The starting design is a 68-residue helical minibinder that lays its first and third helices against a mostly helical patch of UPF0122 protein H8S62_02485, from Eubacteriales. All structures and binding effects described here come from a model, and experiments might show otherwise.

Target sequence: MKNQAFRMALLFDFYGDMLTDRQKEFFDLYYNEDLSLSEIAENYGITRQGVRDVIVRAEGIMQELEDKTGIIRRFQRMQEQFSDIERAADGILAINSEHSYDSDIETLATEIKDAVSLMKQE

Starting design: SKLKKEIRKLLPKLEKLLKFAGYSEEAIEKLIAELSEYIEEADEDDDIDSFIEKIFEQLDVLAEEQNQ

Predicted starting complex, target first:
């Protein structure tokens, strides 16, 4: 459940703007506001199955967009690479502080971390 | 017309998404033009789902062109 909810939130962050207003609203109520399908159906005067059909369609649209564009997959791969670089720079800083300290090495490793940190904000 | 208005709001959002995905500006412009023509020519047979499926078809074309 947590992994699915996280995955749905991630899809919505990248692709939610491609949904209709109704699809966004039902998706948001269900996944972010934690309303049940029955509660949404009651509020909108439609059947529970009607609500489910809207949400399932929204999920399918976002998943198909990801299948065809791969934006999330590429973004996640890139974030993993950035984390690896940060970890290596932290290792350099740790070794430098534990041995013959060199302020030039500290500066360079810190510059690497700063650059990666800016890239991760994107 | 209400449906067409909602569908037209999707075009700039799709363009932004494709720029983020790394497609060339020329490829994006071609795709947007095809979708715009589709919207203007289809009346009684068009609904939001038909337009979404057209987007998926055009994304397949885009992906195939990029793999050549």
């Amino acid at each position: 459940m947590k992994n699915q909810a996280f995955r749905m939130a991630l899809l919505f962050d990248f692709y939610g703007d491609m949904l209709t207003d109704r699809q966004k609203e039902f998706f948001d109520l269900y996944y972010n506001e934690d309303l049940s399908l029955s509660e949404i159906a009651e509020n909108y005067g439609i059947t529970r199955q009607g609500v489910r059909d809207v949400i399932v369609r929204a999920e399918g649209i976002m998943q198909e967009l990801e299948d065809k564009t791969g934006i999330i997959r590429r973004f996640q791969r890139m974030q993993e690479q950035f984390s690896d670089i940060e970890r290596a720079a932290d290792g350099i800083l740790a070794i430098n502080s534990e041995h013959s300290y060199d302020s030039d090495i500290e500066t360079l490793a810190t510059e690497i971390k700063d650059a990666v940190s800016l890239m991760k904000q994107e | 017309s209400k449906l067409k208005k909602e569908i037209r709001k999707l075009l700039p959002k799709l363009e932004k998404l494709l720029k983020f995905a790394g497609y060339s500006e020329e490829a994006i412009e071609k795709l947007i033009a095809e979708l715009s023509e589709y919207i203007e020519e289809a009346d009684e047979d068009d609904d939001i789902d038909s337009f979404i499926e057209k987007i998926f078809e055009q994304l397949d074309v885009l992906a195939e062109e990029q793999n050549q």

On binder helix 1, L10, L14 and L17 surround target M18, while L17, F20 and A21 cover target I71. On helix 3, I52 and F56 meet target I61, D49 and E53 form salt bridges with target R57, and D60 pairs with target K68. Every edit is to the binder and is judged against the reference, the best design so far.

Trial 1 makes A21Y and I48S, and predicted binding is much weaker. Binder A21 lies against target I71 and has a backbone hydrogen bond with R74, while binder I48 touches target T20. The variant has no reliable pose, so explanations are tentative: tyrosine may crowd a tight spot, or serine may offer too little nonpolar surface.

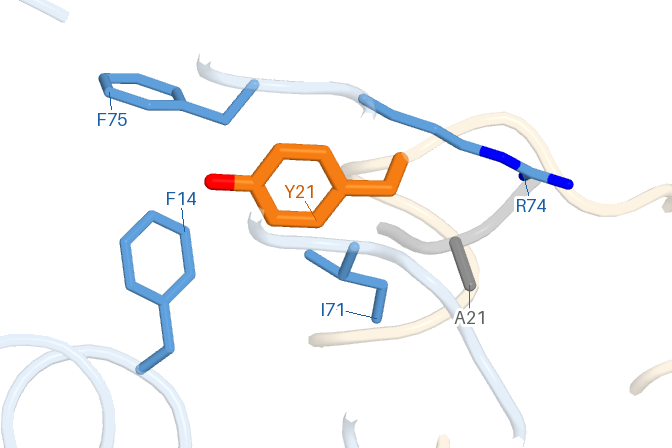
A21Y is shown near target F14, I71, R74 and F75, with the old side chain gray, the new one orange and target residues blue. Here and below, any dashes link polar atoms that lie close in one sampled model; the description keeps to bonds found in a majority of the models.

Trial 2 combines L10F with I52V, and the predicted effect is strongly negative. The original residues rest on target M18 and I61, respectively. The model cannot place the variant with confidence; the bulkier ring or the shorter valine could each spoil the fit.

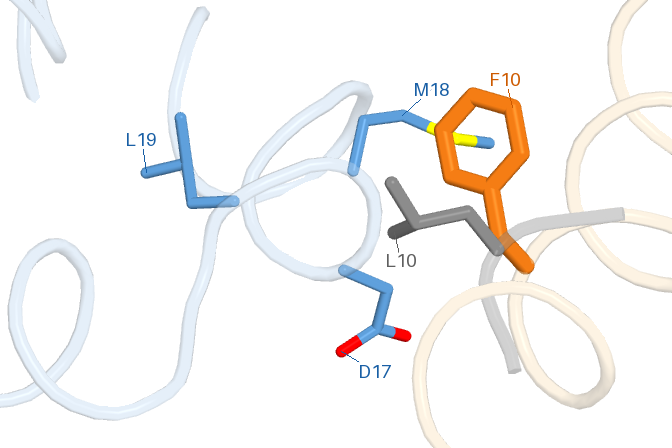
L10F is shown with target D17, M18 and L19.

In trial 3, A21F and D60Q make the design far less likely to bind, by the model, and leave its pose uncertain. A second aromatic residue at position 21 again suggests limited room beside target I71, but glutamine also removes the charge that pairs with target K68.

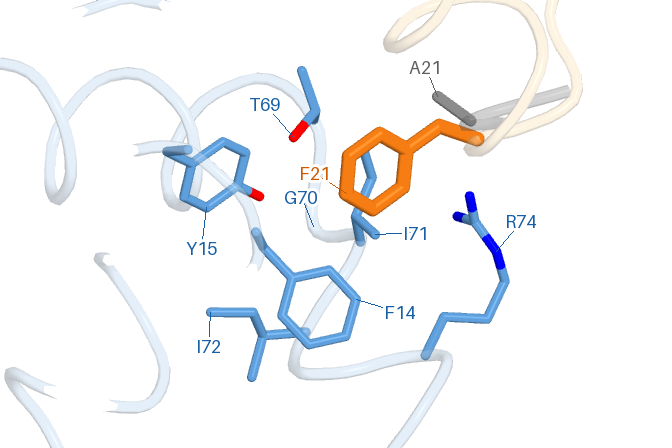
A21F, laid onto the earlier design's pose, is shown with target F14, Y15, T69, G70, I71, I72 and R74.

Trial 4 brings E6D, F20V, I52E and L59A, a set predicted to be very harmful. No dependable pose remains. Valine and alanine shrink side chains that touch target F14, I71 and K68, and glutamate puts a charge against nonpolar target I61. Position 6 stays acidic near target D21.

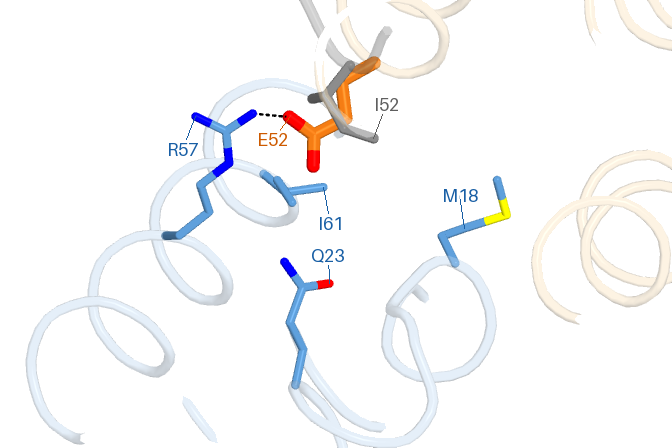
I52E is shown with target M18, Q23, R57 and I61.

With L10E and D60N in trial 5, predicted binding is far weaker and the placement is unresolved. Glutamate replaces a nonpolar contact with target M18 and may be repelled by nearby D17, while asparagine cannot form the salt bridge with target K68.

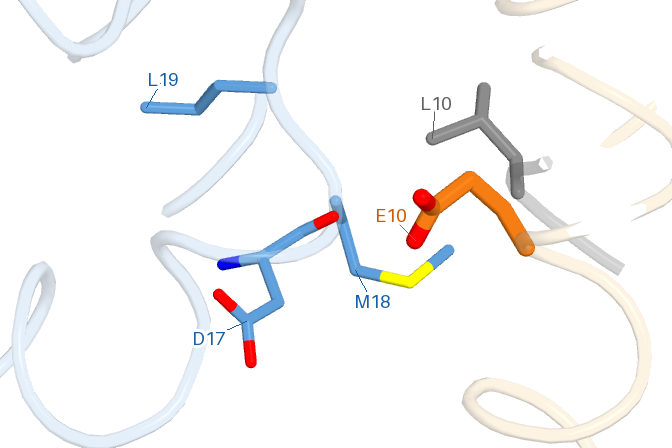
L10E is shown beside target D17, M18 and L19.

Trial 6 introduces L14V and E53D, which are predicted to be harmless, leaving the result about level. Valine still reaches target M18, and aspartate still pairs with target R57. Both positions apparently tolerate a shorter side chain of the same character. With no gain, the starting design remains the reference.

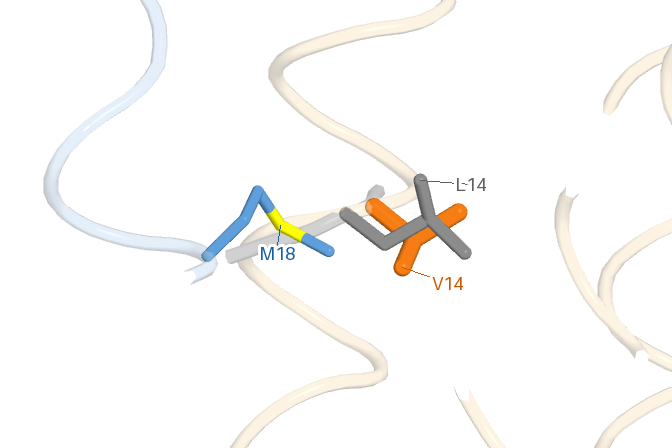
L14V is shown against target M18.

For L10I, K13M and L59E in trial 7, the predicted effect is sharply negative, and no clear pose emerges. Methionine removes a positive charge close to both target D17 and K24. Isoleucine reshapes the contact with target M18, and glutamate replaces the leucine lying along target K68. Their effects cannot be separated.

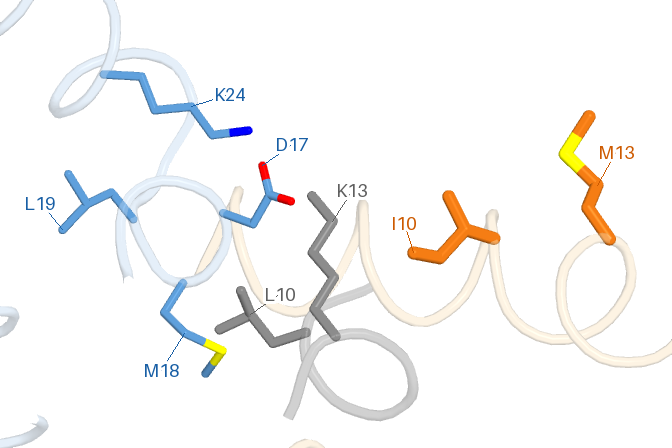
K13M and L10I, laid onto the earlier design's pose, are shown with target D17, M18, L19 and K24.

Trial 8 joins L10I with E53Q and D60Q, and the design is much less likely to bind, by the model. Its position on the target is uncertain. The glutamines neutralize partners of target R57 and K68, a plausible cost, although isoleucine beside target M18 may contribute too.

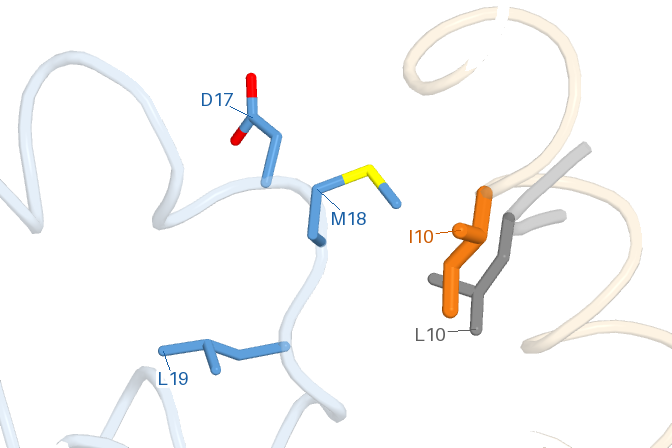
L10I is shown with target D17, M18 and L19.

In trial 9, E6M and F56N are predicted to be very harmful. Binder F56 spans target I61, E64, L65 and K68, and the variant has no settled pose. Losing that broad ring contact seems a likelier cause than removing an acid near target D21.

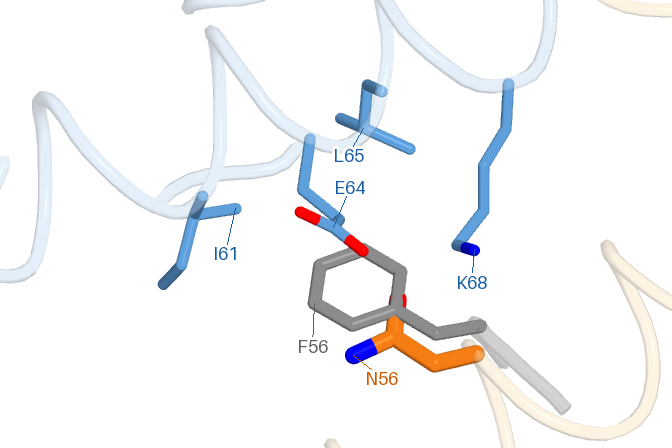
F56N, laid onto the earlier design's pose, is shown with target I61, E64, L65 and K68.

Trial 10 pairs K13Y with F56D, and predicted binding is much weaker, again without a trustworthy pose. Aspartate gives up the ring's surface and puts a negative charge near target E64. Tyrosine's effect beside target D17 cannot be judged separately.

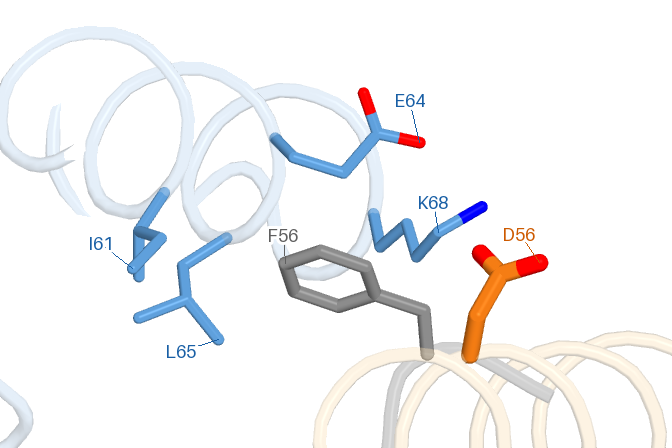
F56D, laid onto the earlier design's pose, is shown with target I61, E64, L65 and K68.

The predicted effect of E6M, L14A and D49E in trial 11 is strongly negative, and the model finds no firm placement. Alanine may be too short to cover target M18, which valine still reaches. Alternatively, the longer acid may suit target R57 poorly, or the change near target D21 may matter.

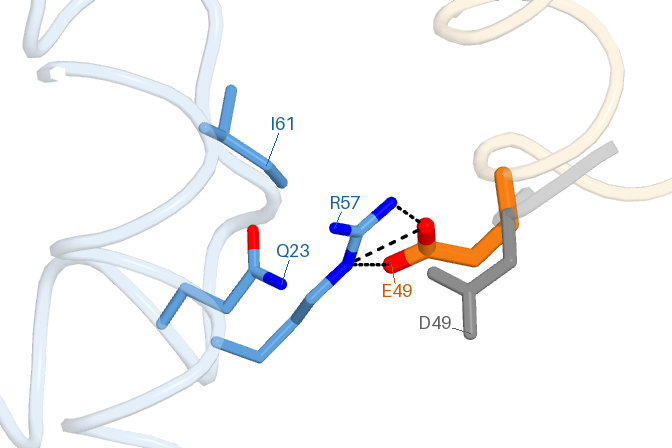
D49E is shown with target Q23, R57 and I61.

Trial 12 makes F20Y and I48M, and predicted binding is stronger. Tyrosine keeps the ring against target F14 and I71, and methionine keeps the contact with target T20. Binder D60 now lies against target K68 as well as pairing with its charge. The largely unchanged contacts do not show which edit helps. This variant becomes the reference.

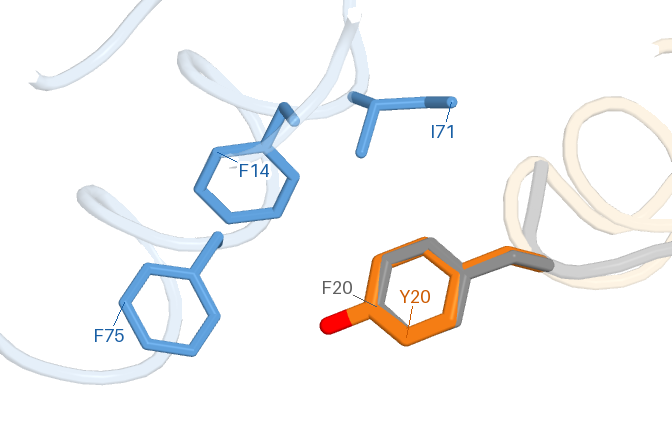
F20Y is shown with target F14, I71 and F75.

In trial 13, L10M, L17I and D60E leave the design less likely to bind, by the model. Methionine still touches target M18, but position 17 trades target I71 for M18. Glutamate keeps the salt bridge with target K68, yet neither it nor binder F56 packs against that lysine any longer. Binder E6 gains a contact with target T20, which apparently does not offset the looser fit. The reference stands.

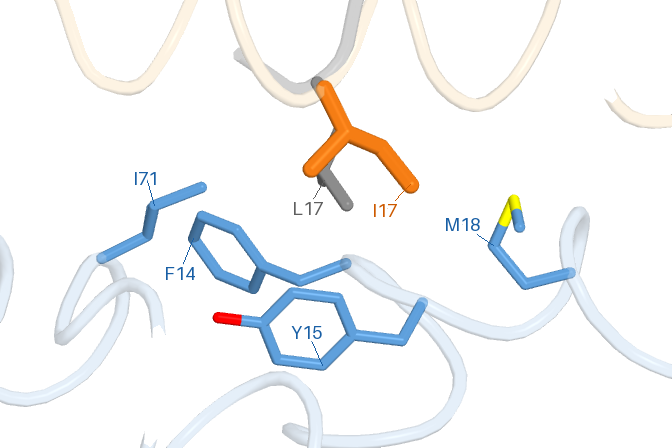
L17I is shown with target F14, Y15, M18 and I71.

Trial 14 applies Y20H and Y23I, with a large negative predicted effect. Histidine retains target I71 but loses F14, suggesting that this site prefers a larger, less polar ring. Isoleucine, in a binder loop, also loses the tyrosine's marginal contact with target K68.

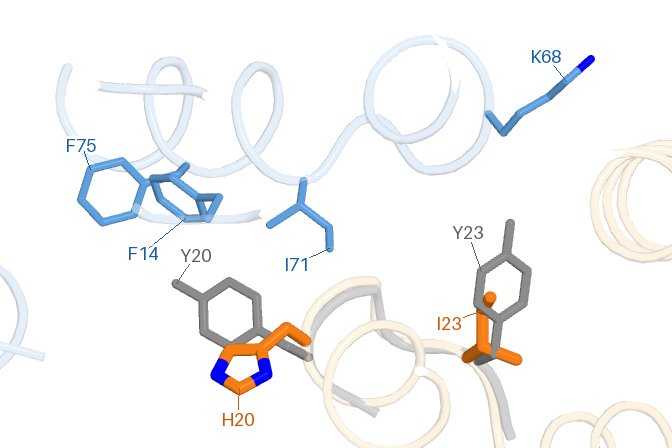
Y20H and Y23I are shown with target F14, K68, I71 and F75.

Trial 15 brings L10K, K13I and A63I, together predicted to be helpful. Lysine still lies on target M18 and adds hydrogen bonds to the backbone of D17 and L19, a dual role suited to its long chain and charged tip. Isoleucine at 13 keeps target D17, adds M18 and removes the like charge near K24. Binder I63 reaches target K68, where alanine had no steady contact. Elsewhere, binder L17 regains target M18, and D60 loses its packing on target K68 but keeps the salt bridge. All three edits pass into the reference, with no way to credit one alone.

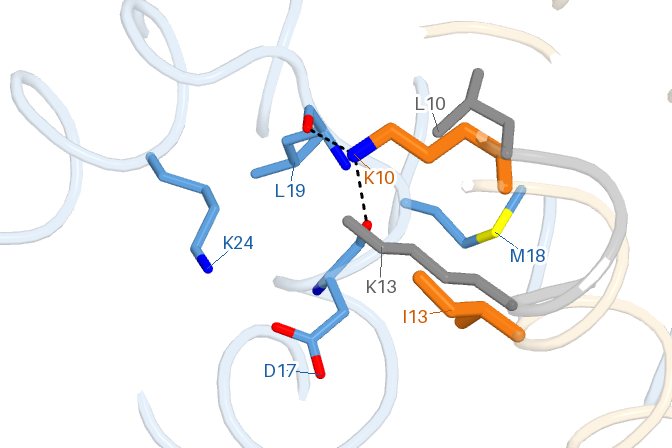
L10K and K13I are shown with target D17, M18, L19 and K24.

With K10F, L17M, D49T and D60S in trial 16, predicted binding is far weaker and the pose is unreliable. Phenylalanine cannot donate lysine's hydrogen bonds, and threonine and serine remove charges that pair with target R57 and K68. Methionine also alters the side chain set among target Y15, M18 and I71.

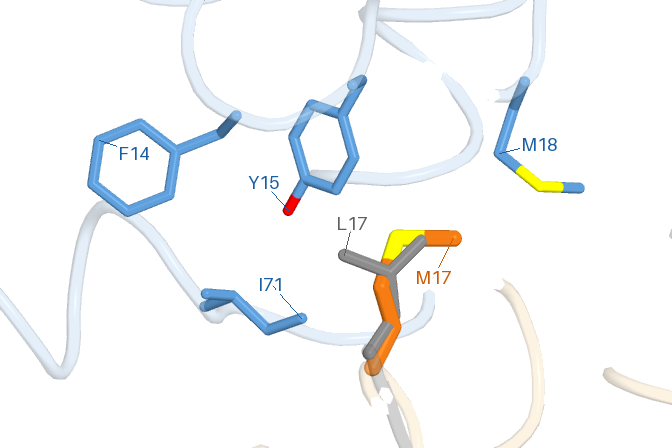
L17M is shown with target F14, Y15, M18 and I71.

Trial 17 combines L17D and F56Y, which are predicted to be very harmful. Aspartate keeps only target I71, losing Y15 and M18, probably because a short charged group suits this nonpolar site poorly. Tyrosine loses target I61 while retaining E64, L65 and K68. Binder L59 picks up target T69, but binder Y20 loses a backbone hydrogen bond with target R74, and E53 its salt bridge with target R57, suggesting a wider shift.

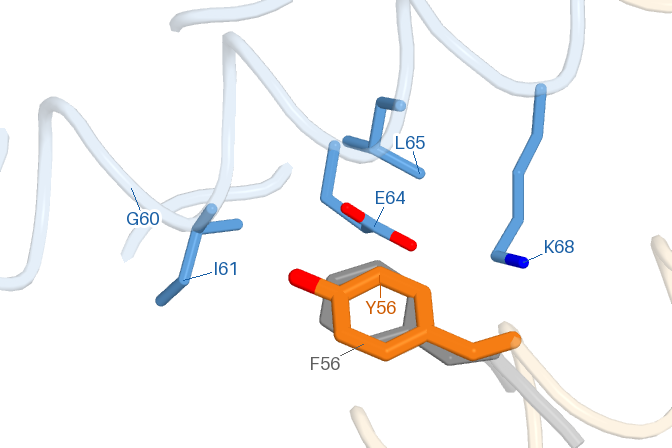
F56Y is shown with target G60, I61, E64, L65 and K68.

In trial 18, I7M, Y23F, E41N and I55V have a positive predicted effect. Positions 7 and 41 make no steady target contact before or after, position 23 still only grazes target K68, and valine loses a faint contact with target M18. These contacts do not explain the gain, which might arise within the binder's own fold. The variant becomes the reference.

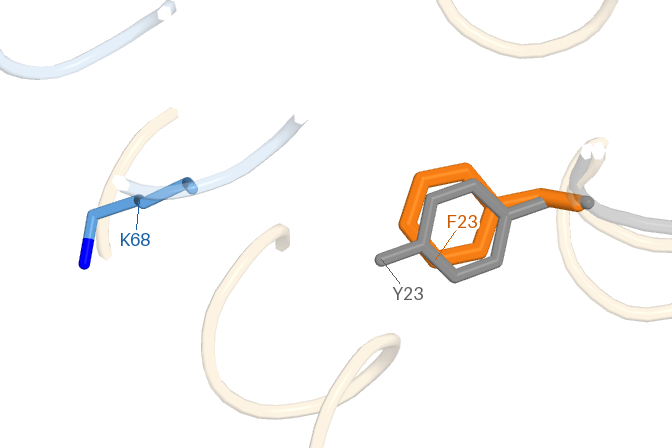
Y23F is shown near target K68.

The best design overall is that of trial 18, carrying I7M, L10K, K13I, F20Y, Y23F, E41N, I48M, I55V and A63I. Its predicted binding is far stronger than the starting design's, and its interface is modelled with confidence.

Final design: SKLKKEMRKKLPILEKLLKYAGFSEEAIEKLIAELSEYIENADEDDDMDSFIEKVFEQLDVLIEEQNQ

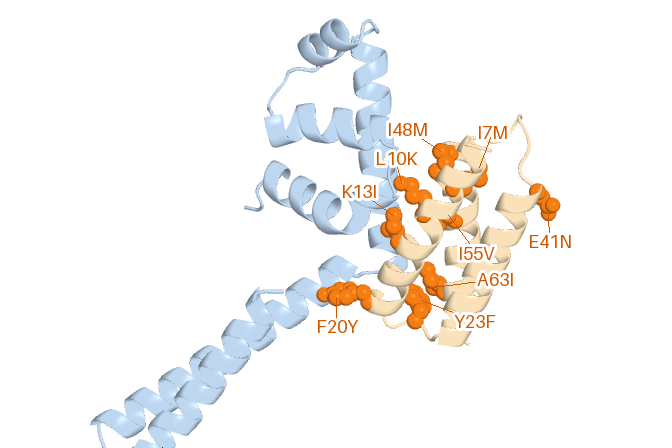
The final complex is shown with the target pale blue, the binder pale orange and side chains that differ from the start as orange spheres.

Because every trial changes several residues, preferences at single positions are inferences. On binder helix 1, the predictions favor aliphatic side chains at 13, 14 and 17 around target M18, with lysine at 10 reaching the target backbone at D17 and L19. Beside target I71 and R74, they favor a six-membered aromatic ring at 20 and a small alanine at 21. On helix 3, they favor methionine at 48 on target T20, isoleucine at 52 on target I61, and phenylalanine at 56 across target I61, E64, L65 and K68. Acids at 49 and 53 pair with target R57, while binder L59, D60 and I63 surround target K68.

The predictions disfavor variants that put bulk at 21, place acids at the nonpolar contacts 17, 52, 56 or 59, shrink the rings at 20 or 56, or neutralize the partners of target R57 and K68.